# Designing a nanobody against ribosomal protein bS20

The target is bS20, a protein of the bacterial small ribosomal subunit.

Target sequence: MANIKSQKKRNKQNEANRLRNRVVRGSTRTAVAKARTAVVEKQENSEELVLKAIIALDKAAQKGIIHKNNAARKKSHLMKKLAASKQG

Starting nanobody: EVQLVESGGGLVQPGGSLRLSCAASGFSANRYKIIGWVRRAPGKGEELVARLTPALRRTYYADSVKGRFTISADISKNTAYLQMNSLRVEDTAVYYCARKYYGDDADDSEIIWGQGTLVTVSS

Here is the predicted structure of the unmutated complex.
Amino acid sequence: MANIKSQKKRNKQNEANRLRNRVVRGSTRTAVAKARTAVVEKQENSEELVLKAIIALDKAAQKGIIHKNNAARKKSHLMKKLAASKQG
Amino acid sequence: EVQLVESGGGLVQPGGSLRLSCAASGFSANRYKIIGWVRRAPGKGEELVARLTPALRRTYYADSVKGRFTISADISKNTAYLQMNSLRVEDTAVYYCARKYYGDDADDSEIIWGQGTLVTVSS
């Protein structure tokens, strides 16, 4: 028979995990959006912002918050855009 | 703790070549870094000469060295290089290698500097 105290602890853990995952998804989306904007606008810091977006995507994929294939596709897209935009 | 040790500096005539090396100790696997060479000439401030971002496979060169200098890295040896060709008297400076490491949180970064190696270009 399941322990009521153990179920309450697991439910609290699950809620905390959902909140943490939501924050990670949000911050990852923000990092990708900033990197994409920086590349399109040819900002001086576009290369560093793309690097930061790649870090965020890799960490989110490592945690299972984003599928690895999705992360890989977004990284490739950013790197291609960066290569095409720099120097014209 | 990571330490950077430069080597390869010295005296060379105008038009000559030198290859600088920057070996990093105790840390080899972190892809999330920016590698740079900075120089300081007598009486002048610091100039970023070259930068390499390995995860992006991208480089940057100052206009003053573009076409003459090449930055590279050997990941297995944890070593970065600066190949300096067609050297000019104006290239005389102390050359420092630097690395900027990014942790799990991309806003959490650290810059580590080497002690410098002197390059003198003189006839």

The site is helical. The target's Val50, Leu51, Ile55, Met79 and Leu82 offer nonpolar surface, among acidic Glu47, Glu48 and Asp58 and basic Lys52, Lys59 and Lys86. The nanobody meets it with all three binding loops, CDR1 to CDR3. Numbering is sequential along each chain and follows no antibody scheme.

All structures are computer models, and effects on binding are predicted by scoring them, not measured. Each design is compared with its parent, the best design so far.

1. Changing the binder's isoleucine 34 to valine, threonine 53 to tyrosine and alanine 106 to proline makes predicted affinity fall sharply. In the parent, Ile34 rests on target Leu51, Thr53 grazes target Glu47 and Leu51, and Ala106 lies against target Lys52 and Ile55. The variant cannot be placed reliably, and no one change can be blamed.

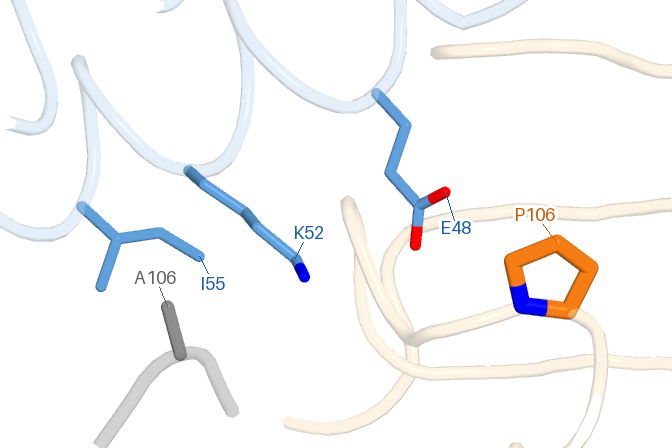
Alanine 106 to proline is overlaid on the parent's pose, with the old side chain gray, the new one orange and target Glu48, Lys52 and Ile55 blue. Dashes in these pictures mark polar contacts in a single prediction; the text follows the consensus of the predictions, so the two can differ.

2. With leucine 56 changed to valine in CDR2, the design is expected to be a much weaker binder. Leu56 touches target Glu47, Val50 and Leu51, whereas valine yields no dependable binding mode. Both are nonpolar, so the shorter, beta-branched valine probably lacks the necessary reach or shape.

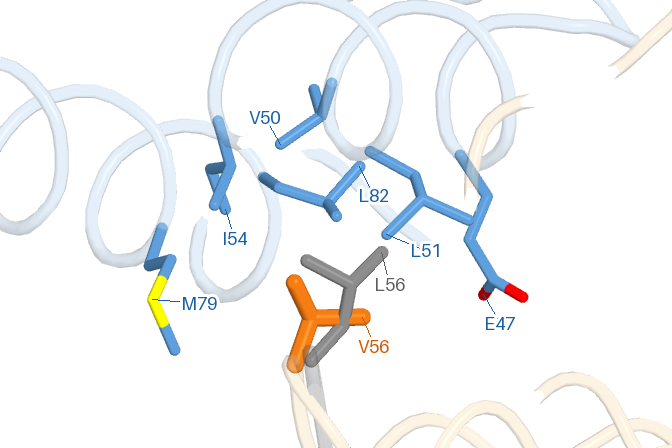
Leucine 56 to valine is shown on the parent's pose near target Glu47, Val50 and Leu51.

3. This design changes threonine 53 to tyrosine, leucine 56 to phenylalanine, arginine 58 to tryptophan and lysine 100 to tyrosine. It is far inferior by the score. The parent's Arg58 and Lys100 form salt bridges with target Glu47 and Glu48, respectively. Losing both charges while adding four aromatic side chains may explain why no convincing complex emerges.

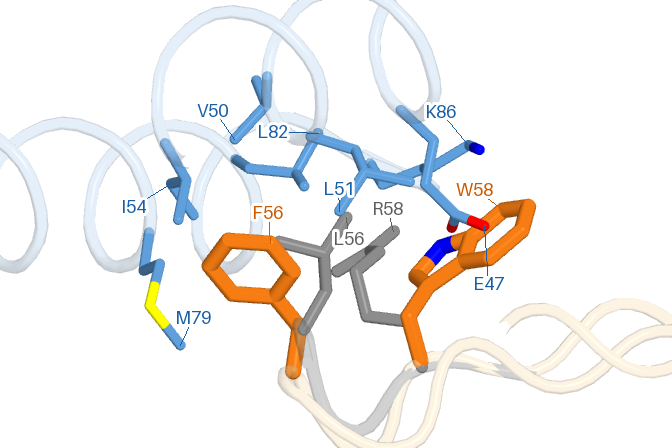
Arginine 58 to tryptophan and leucine 56 to phenylalanine appear on the parent's pose near target Glu47, Leu51 and Leu82.

4. Alanine 106 changes to proline alone, and predicted affinity rises. This CDR3 residue keeps its contacts with target Lys52 and Ile55, while binder Leu56 gains one with target Met79. Proline restricts the backbone and may steady the loop in a suitable shape. The loss in design 1 therefore probably involves Val34, Tyr53 or both. The Pro106 design becomes the parent.

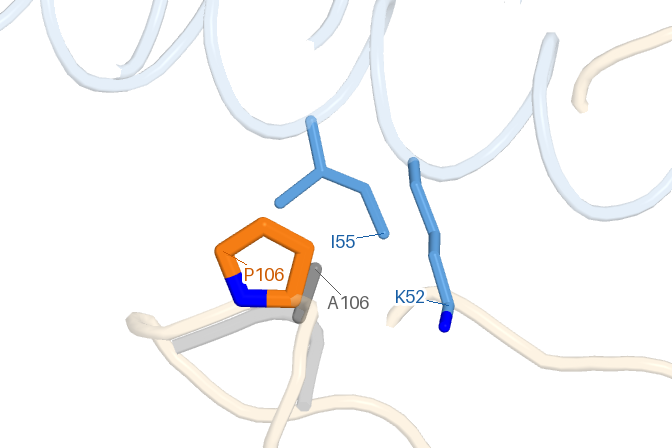
Alanine 106 to proline is shown beside target Lys52 and Ile55.

5. Changing leucine 56 to phenylalanine, tyrosine 102 to threonine and aspartate 104 to serine lowers predicted affinity greatly. In the parent's CDR3, Tyr102 hydrogen-bonds to target Glu48 and covers target Leu51, Lys52 and Ile55, while Asp104 pairs with target Lys59. The variant's placement is uncertain. Threonine and serine probably cannot supply these contacts, and phenylalanine may also fit poorly.

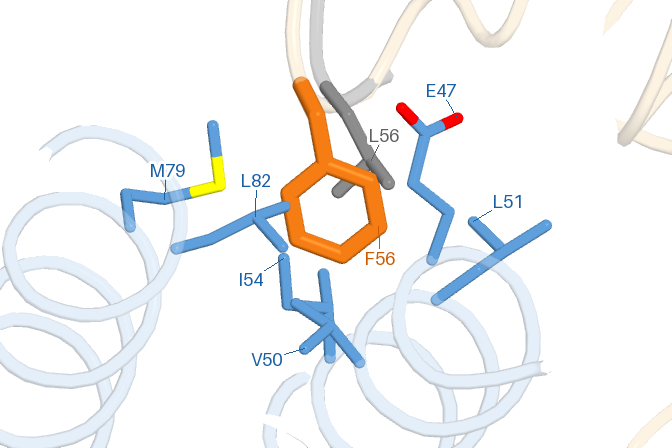
Leucine 56 to phenylalanine is overlaid on the parent's pose near target Val50, Leu51 and Met79.

6. When arginine 31 changes to lysine in CDR1, predicted affinity is essentially unchanged. Arginine has no persistent partner, and the similarly charged lysine only brushes target Asp58. Elsewhere, binder Thr53 loses its packing against target Leu51. The parent is retained.

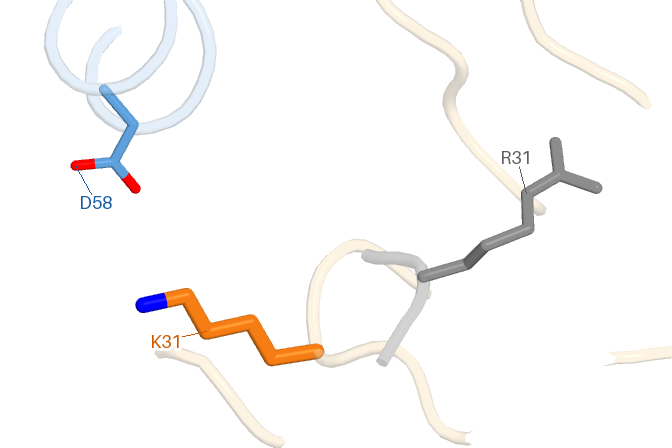
Arginine 31 to lysine is shown near target Asp58, with the parent laid onto the new pose.

7. Isoleucine 34 changes to proline, arginine 51 to lysine, threonine 53 to isoleucine and tyrosine 102 to tryptophan. A much weaker binder is expected. The parent's Ile34, Thr53 and Tyr102 all meet target Leu51, while its Arg51 only skims target Glu47. No reliable complex is found, perhaps because three neighbours of one target leucine are reshaped at once, though proline could also distort the backbone.

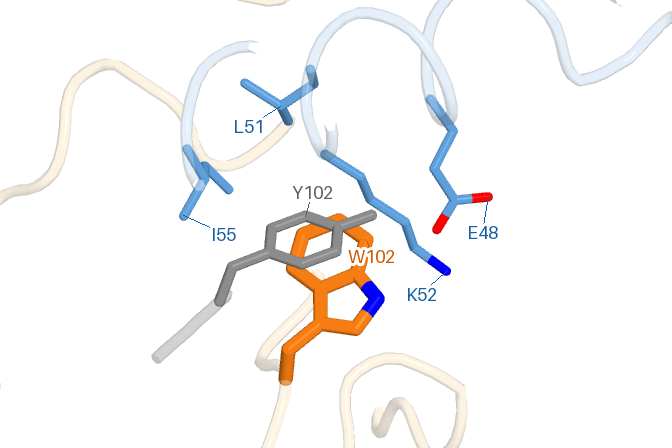
Tyrosine 102 to tryptophan appears on the parent's pose with target Glu48, Leu51, Lys52 and Ile55.

8. The changes are isoleucine 34 to methionine, arginine 51 to tyrosine, aspartate 104 to glutamine and proline 106 to glutamate. Predicted affinity falls steeply. Neutral glutamine cannot keep the salt bridge to target Lys59, and glutamate replaces the rigid ring lying on target Lys52 and Ile55. Either could matter, as could the other two changes, but there is no trustworthy pose to inspect.

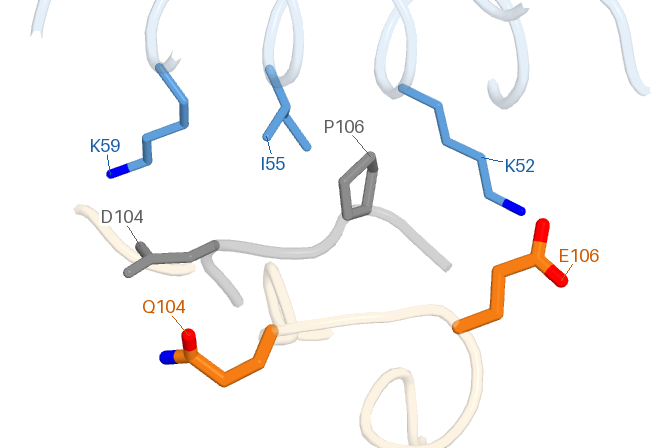
Proline 106 to glutamate and aspartate 104 to glutamine are overlaid on the parent's pose near target Lys52, Ile55 and Lys59.

9. Changing tyrosine 32, tyrosine 102 and proline 106 each to leucine gives a design far inferior by the score. All three parent residues touch target Ile55, and the tyrosines hydrogen-bond to target Asp58 and Glu48, respectively. The variant finds no clear pose, suggesting that nonpolar bulk alone cannot replace these rings and hydroxyls.

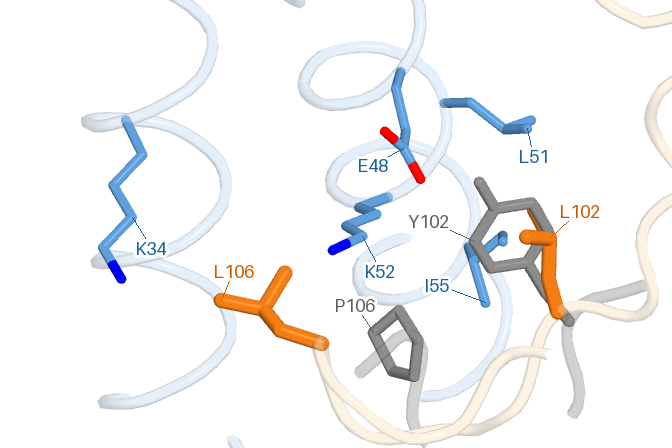
Tyrosine 102 to leucine and proline 106 to leucine appear on the parent's pose near target Glu48, Lys52 and Ile55.

10. Tyrosine 32 changes to phenylalanine in CDR1, and predicted affinity falls sharply. Tyr32 lies against target Ile55 and Asp58 and hydrogen-bonds to the latter. Phenylalanine lacks only the hydroxyl, yet the modelled complex becomes unreliable. That hydrogen bond is therefore a likely anchor.

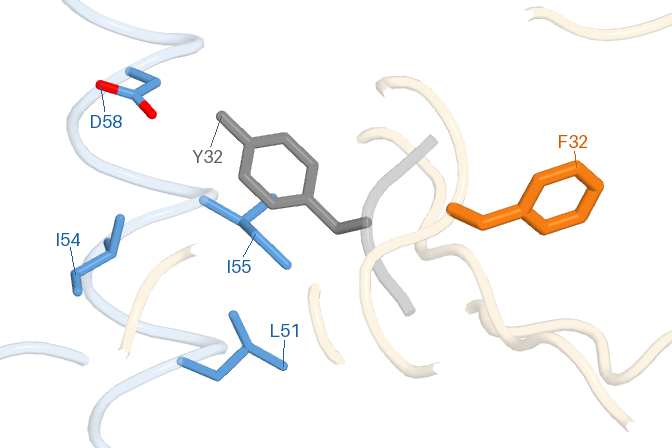
Tyrosine 32 to phenylalanine is shown with target Leu51, Ile54, Ile55 and Asp58.

11. With tyrosine 102 changed to asparagine, the design is expected to bind much more weakly. Asparagine can form hydrogen bonds, but it is probably too short to reach target Glu48 while covering target Leu51, Lys52 and Ile55. No well-defined interface results.

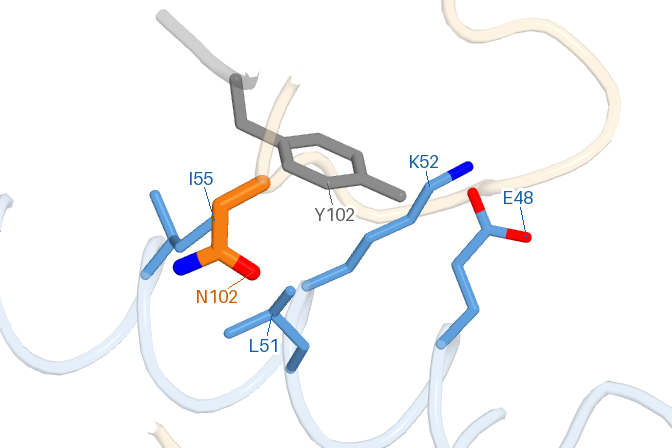
Tyrosine 102 to asparagine is overlaid on the parent's pose beside target Glu48, Leu51, Lys52 and Ile55.

12. Changing tyrosine 102 to arginine makes the design far inferior by the score. Arginine is long and could in principle pair with target Glu48, but it would also bring positive charge near target Lys52, and no credible pose appears. Together with design 11, this suggests that the patch prefers a neutral ring with a polar tip.

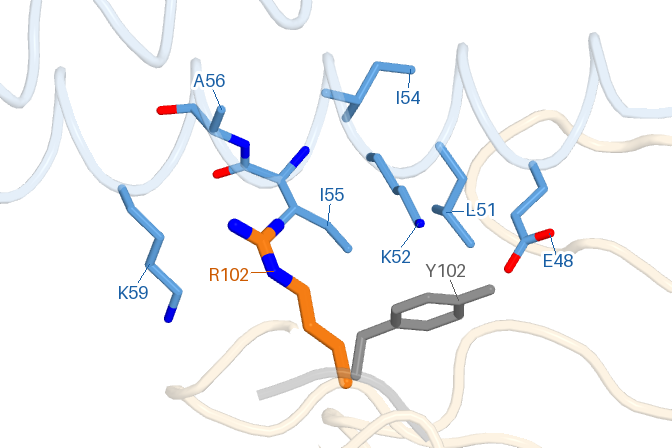
Tyrosine 102 to arginine appears on the parent's pose near target Glu48, Leu51, Lys52 and Ile55.

13. Arginine 31 changes to lysine, lysine 33 to serine and threonine 53 to phenylalanine. A stronger binder is expected. In CDR2, Phe53 lies against target Glu47 as well as the Leu51 that threonine met. Lys31 grazes target Asp58, and Ser33 gives up a marginal contact with target Leu51. Binder Arg58 and Lys100 gain packing against target Lys86 and Glu48, respectively, while Leu56 leaves target Val50. Since Lys31 alone made little difference, the broader Phe53 surface is a plausible cause, but no design isolates it. All three changes carry forward.

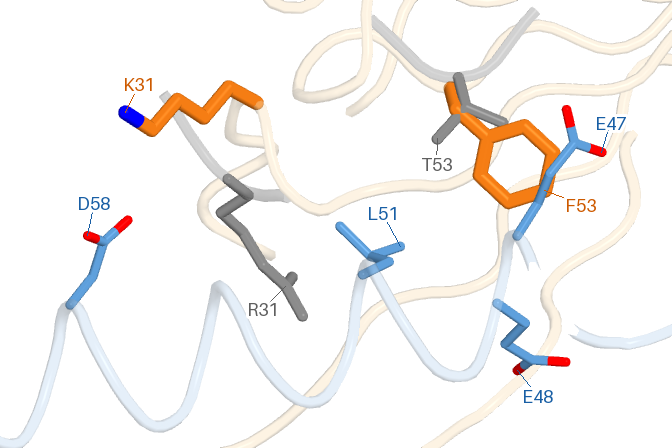
Threonine 53 to phenylalanine and arginine 31 to lysine are shown with target Glu47, Glu48, Leu51 and Asp58.

14. This design changes leucine 56 to lysine, arginine 58 to glutamate and glycine 103 to glutamate. Predicted affinity falls greatly, and the binding mode is unresolved. Glu58 would probably repel target Glu47, the arginine's salt-bridge partner, and Lys56 would put charge where leucine met target Leu51 and Met79. The parent's Gly103 only brushes target Lys59, although its flexibility may matter.

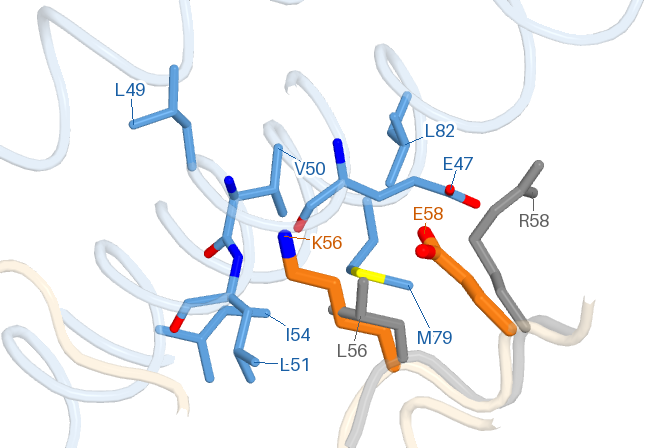
Leucine 56 to lysine and arginine 58 to glutamate are overlaid on the parent's pose near target Glu47, Leu51, Met79 and Leu82.

15. Leucine 56 changes to tyrosine, tyrosine 102 to glutamate, glycine 103 to serine and aspartate 104 to glutamate. By the score, the result is far inferior. It has no reliable pose, but Glu102 would place an acid beside target Glu48, where tyrosine made a hydrogen bond. The larger residues at 56 and 104 might also disturb packing against target Met79 and pairing with target Lys59.

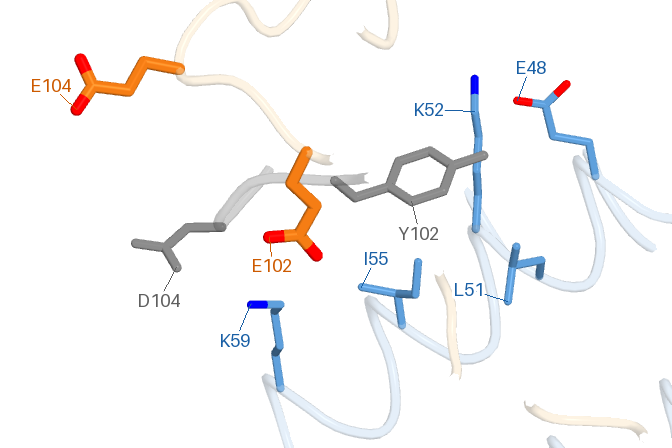
Tyrosine 102 to glutamate and aspartate 104 to glutamate appear on the parent's pose near target Glu48, Lys52 and Lys59.

16. The changes are alanine 29 to phenylalanine and asparagine 30 to aspartate in CDR1, proline 54 to isoleucine in CDR2, and isoleucine 111 to threonine in CDR3. Predicted affinity rises. None of these positions holds a lasting target contact before or after. Elsewhere, binder Lys31 gains a salt bridge to target Asp58, and the Pro106 backbone gains a hydrogen bond to target Lys52. Packing is lost between Tyr32 and target Leu51, and between both Ile34 and Lys100 and target Glu48. The loops may settle differently, but the contacts do not reveal which change is responsible. All four are kept.

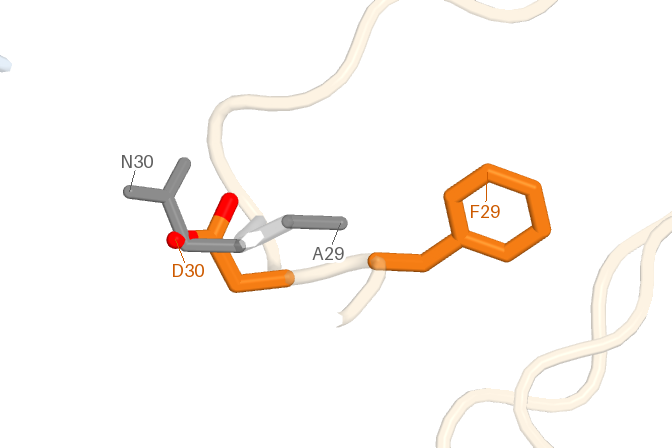
Alanine 29 to phenylalanine and asparagine 30 to aspartate are shown, with no target residue near enough to draw.

Design 16 is the best overall and combines the changes of designs 4, 13 and 16. Its interface is modelled with confidence, and its predicted affinity is far above that of the start.

Final nanobody: EVQLVESGGGLVQPGGSLRLSCAASGFSFDKYSIIGWVRRAPGKGEELVARLFIALRRTYYADSVKGRFTISADISKNTAYLQMNSLRVEDTAVYYCARKYYGDDPDDSETIWGQGTLVTVSS

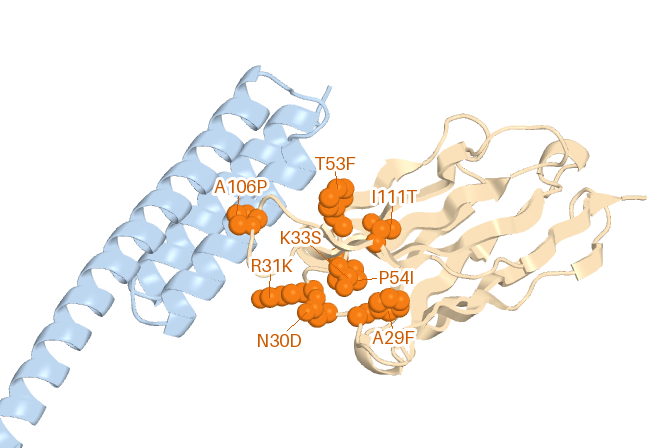
The final complex shows the target in pale blue, the binder in pale orange and side chains that differ from the start as orange spheres.

The predictions favor a binder that covers the surface around target Leu51 and Ile55 while satisfying the surrounding charges. Single changes give the clearest evidence: tyrosines at 32 and 102 to hydrogen-bond with target Asp58 and Glu48, leucine at 56 for nonpolar reach, and proline at 106 beside target Lys52. In the final model, binder Ile34 adds packing against target Leu51, and Phe53 against target Glu47 and Glu48. The charge pairs are less directly tested: binder Arg51 and Arg58 with target Glu47, Lys100 with target Glu48, Lys31 with target Asp58, and Asp104 with target Lys59.

The predictions disfavor removing the Tyr32 hydroxyl, replacing Tyr102 or shortening Leu56. With less certainty, because those changes come in groups, they also disfavor removing or reversing the charges that form salt bridges.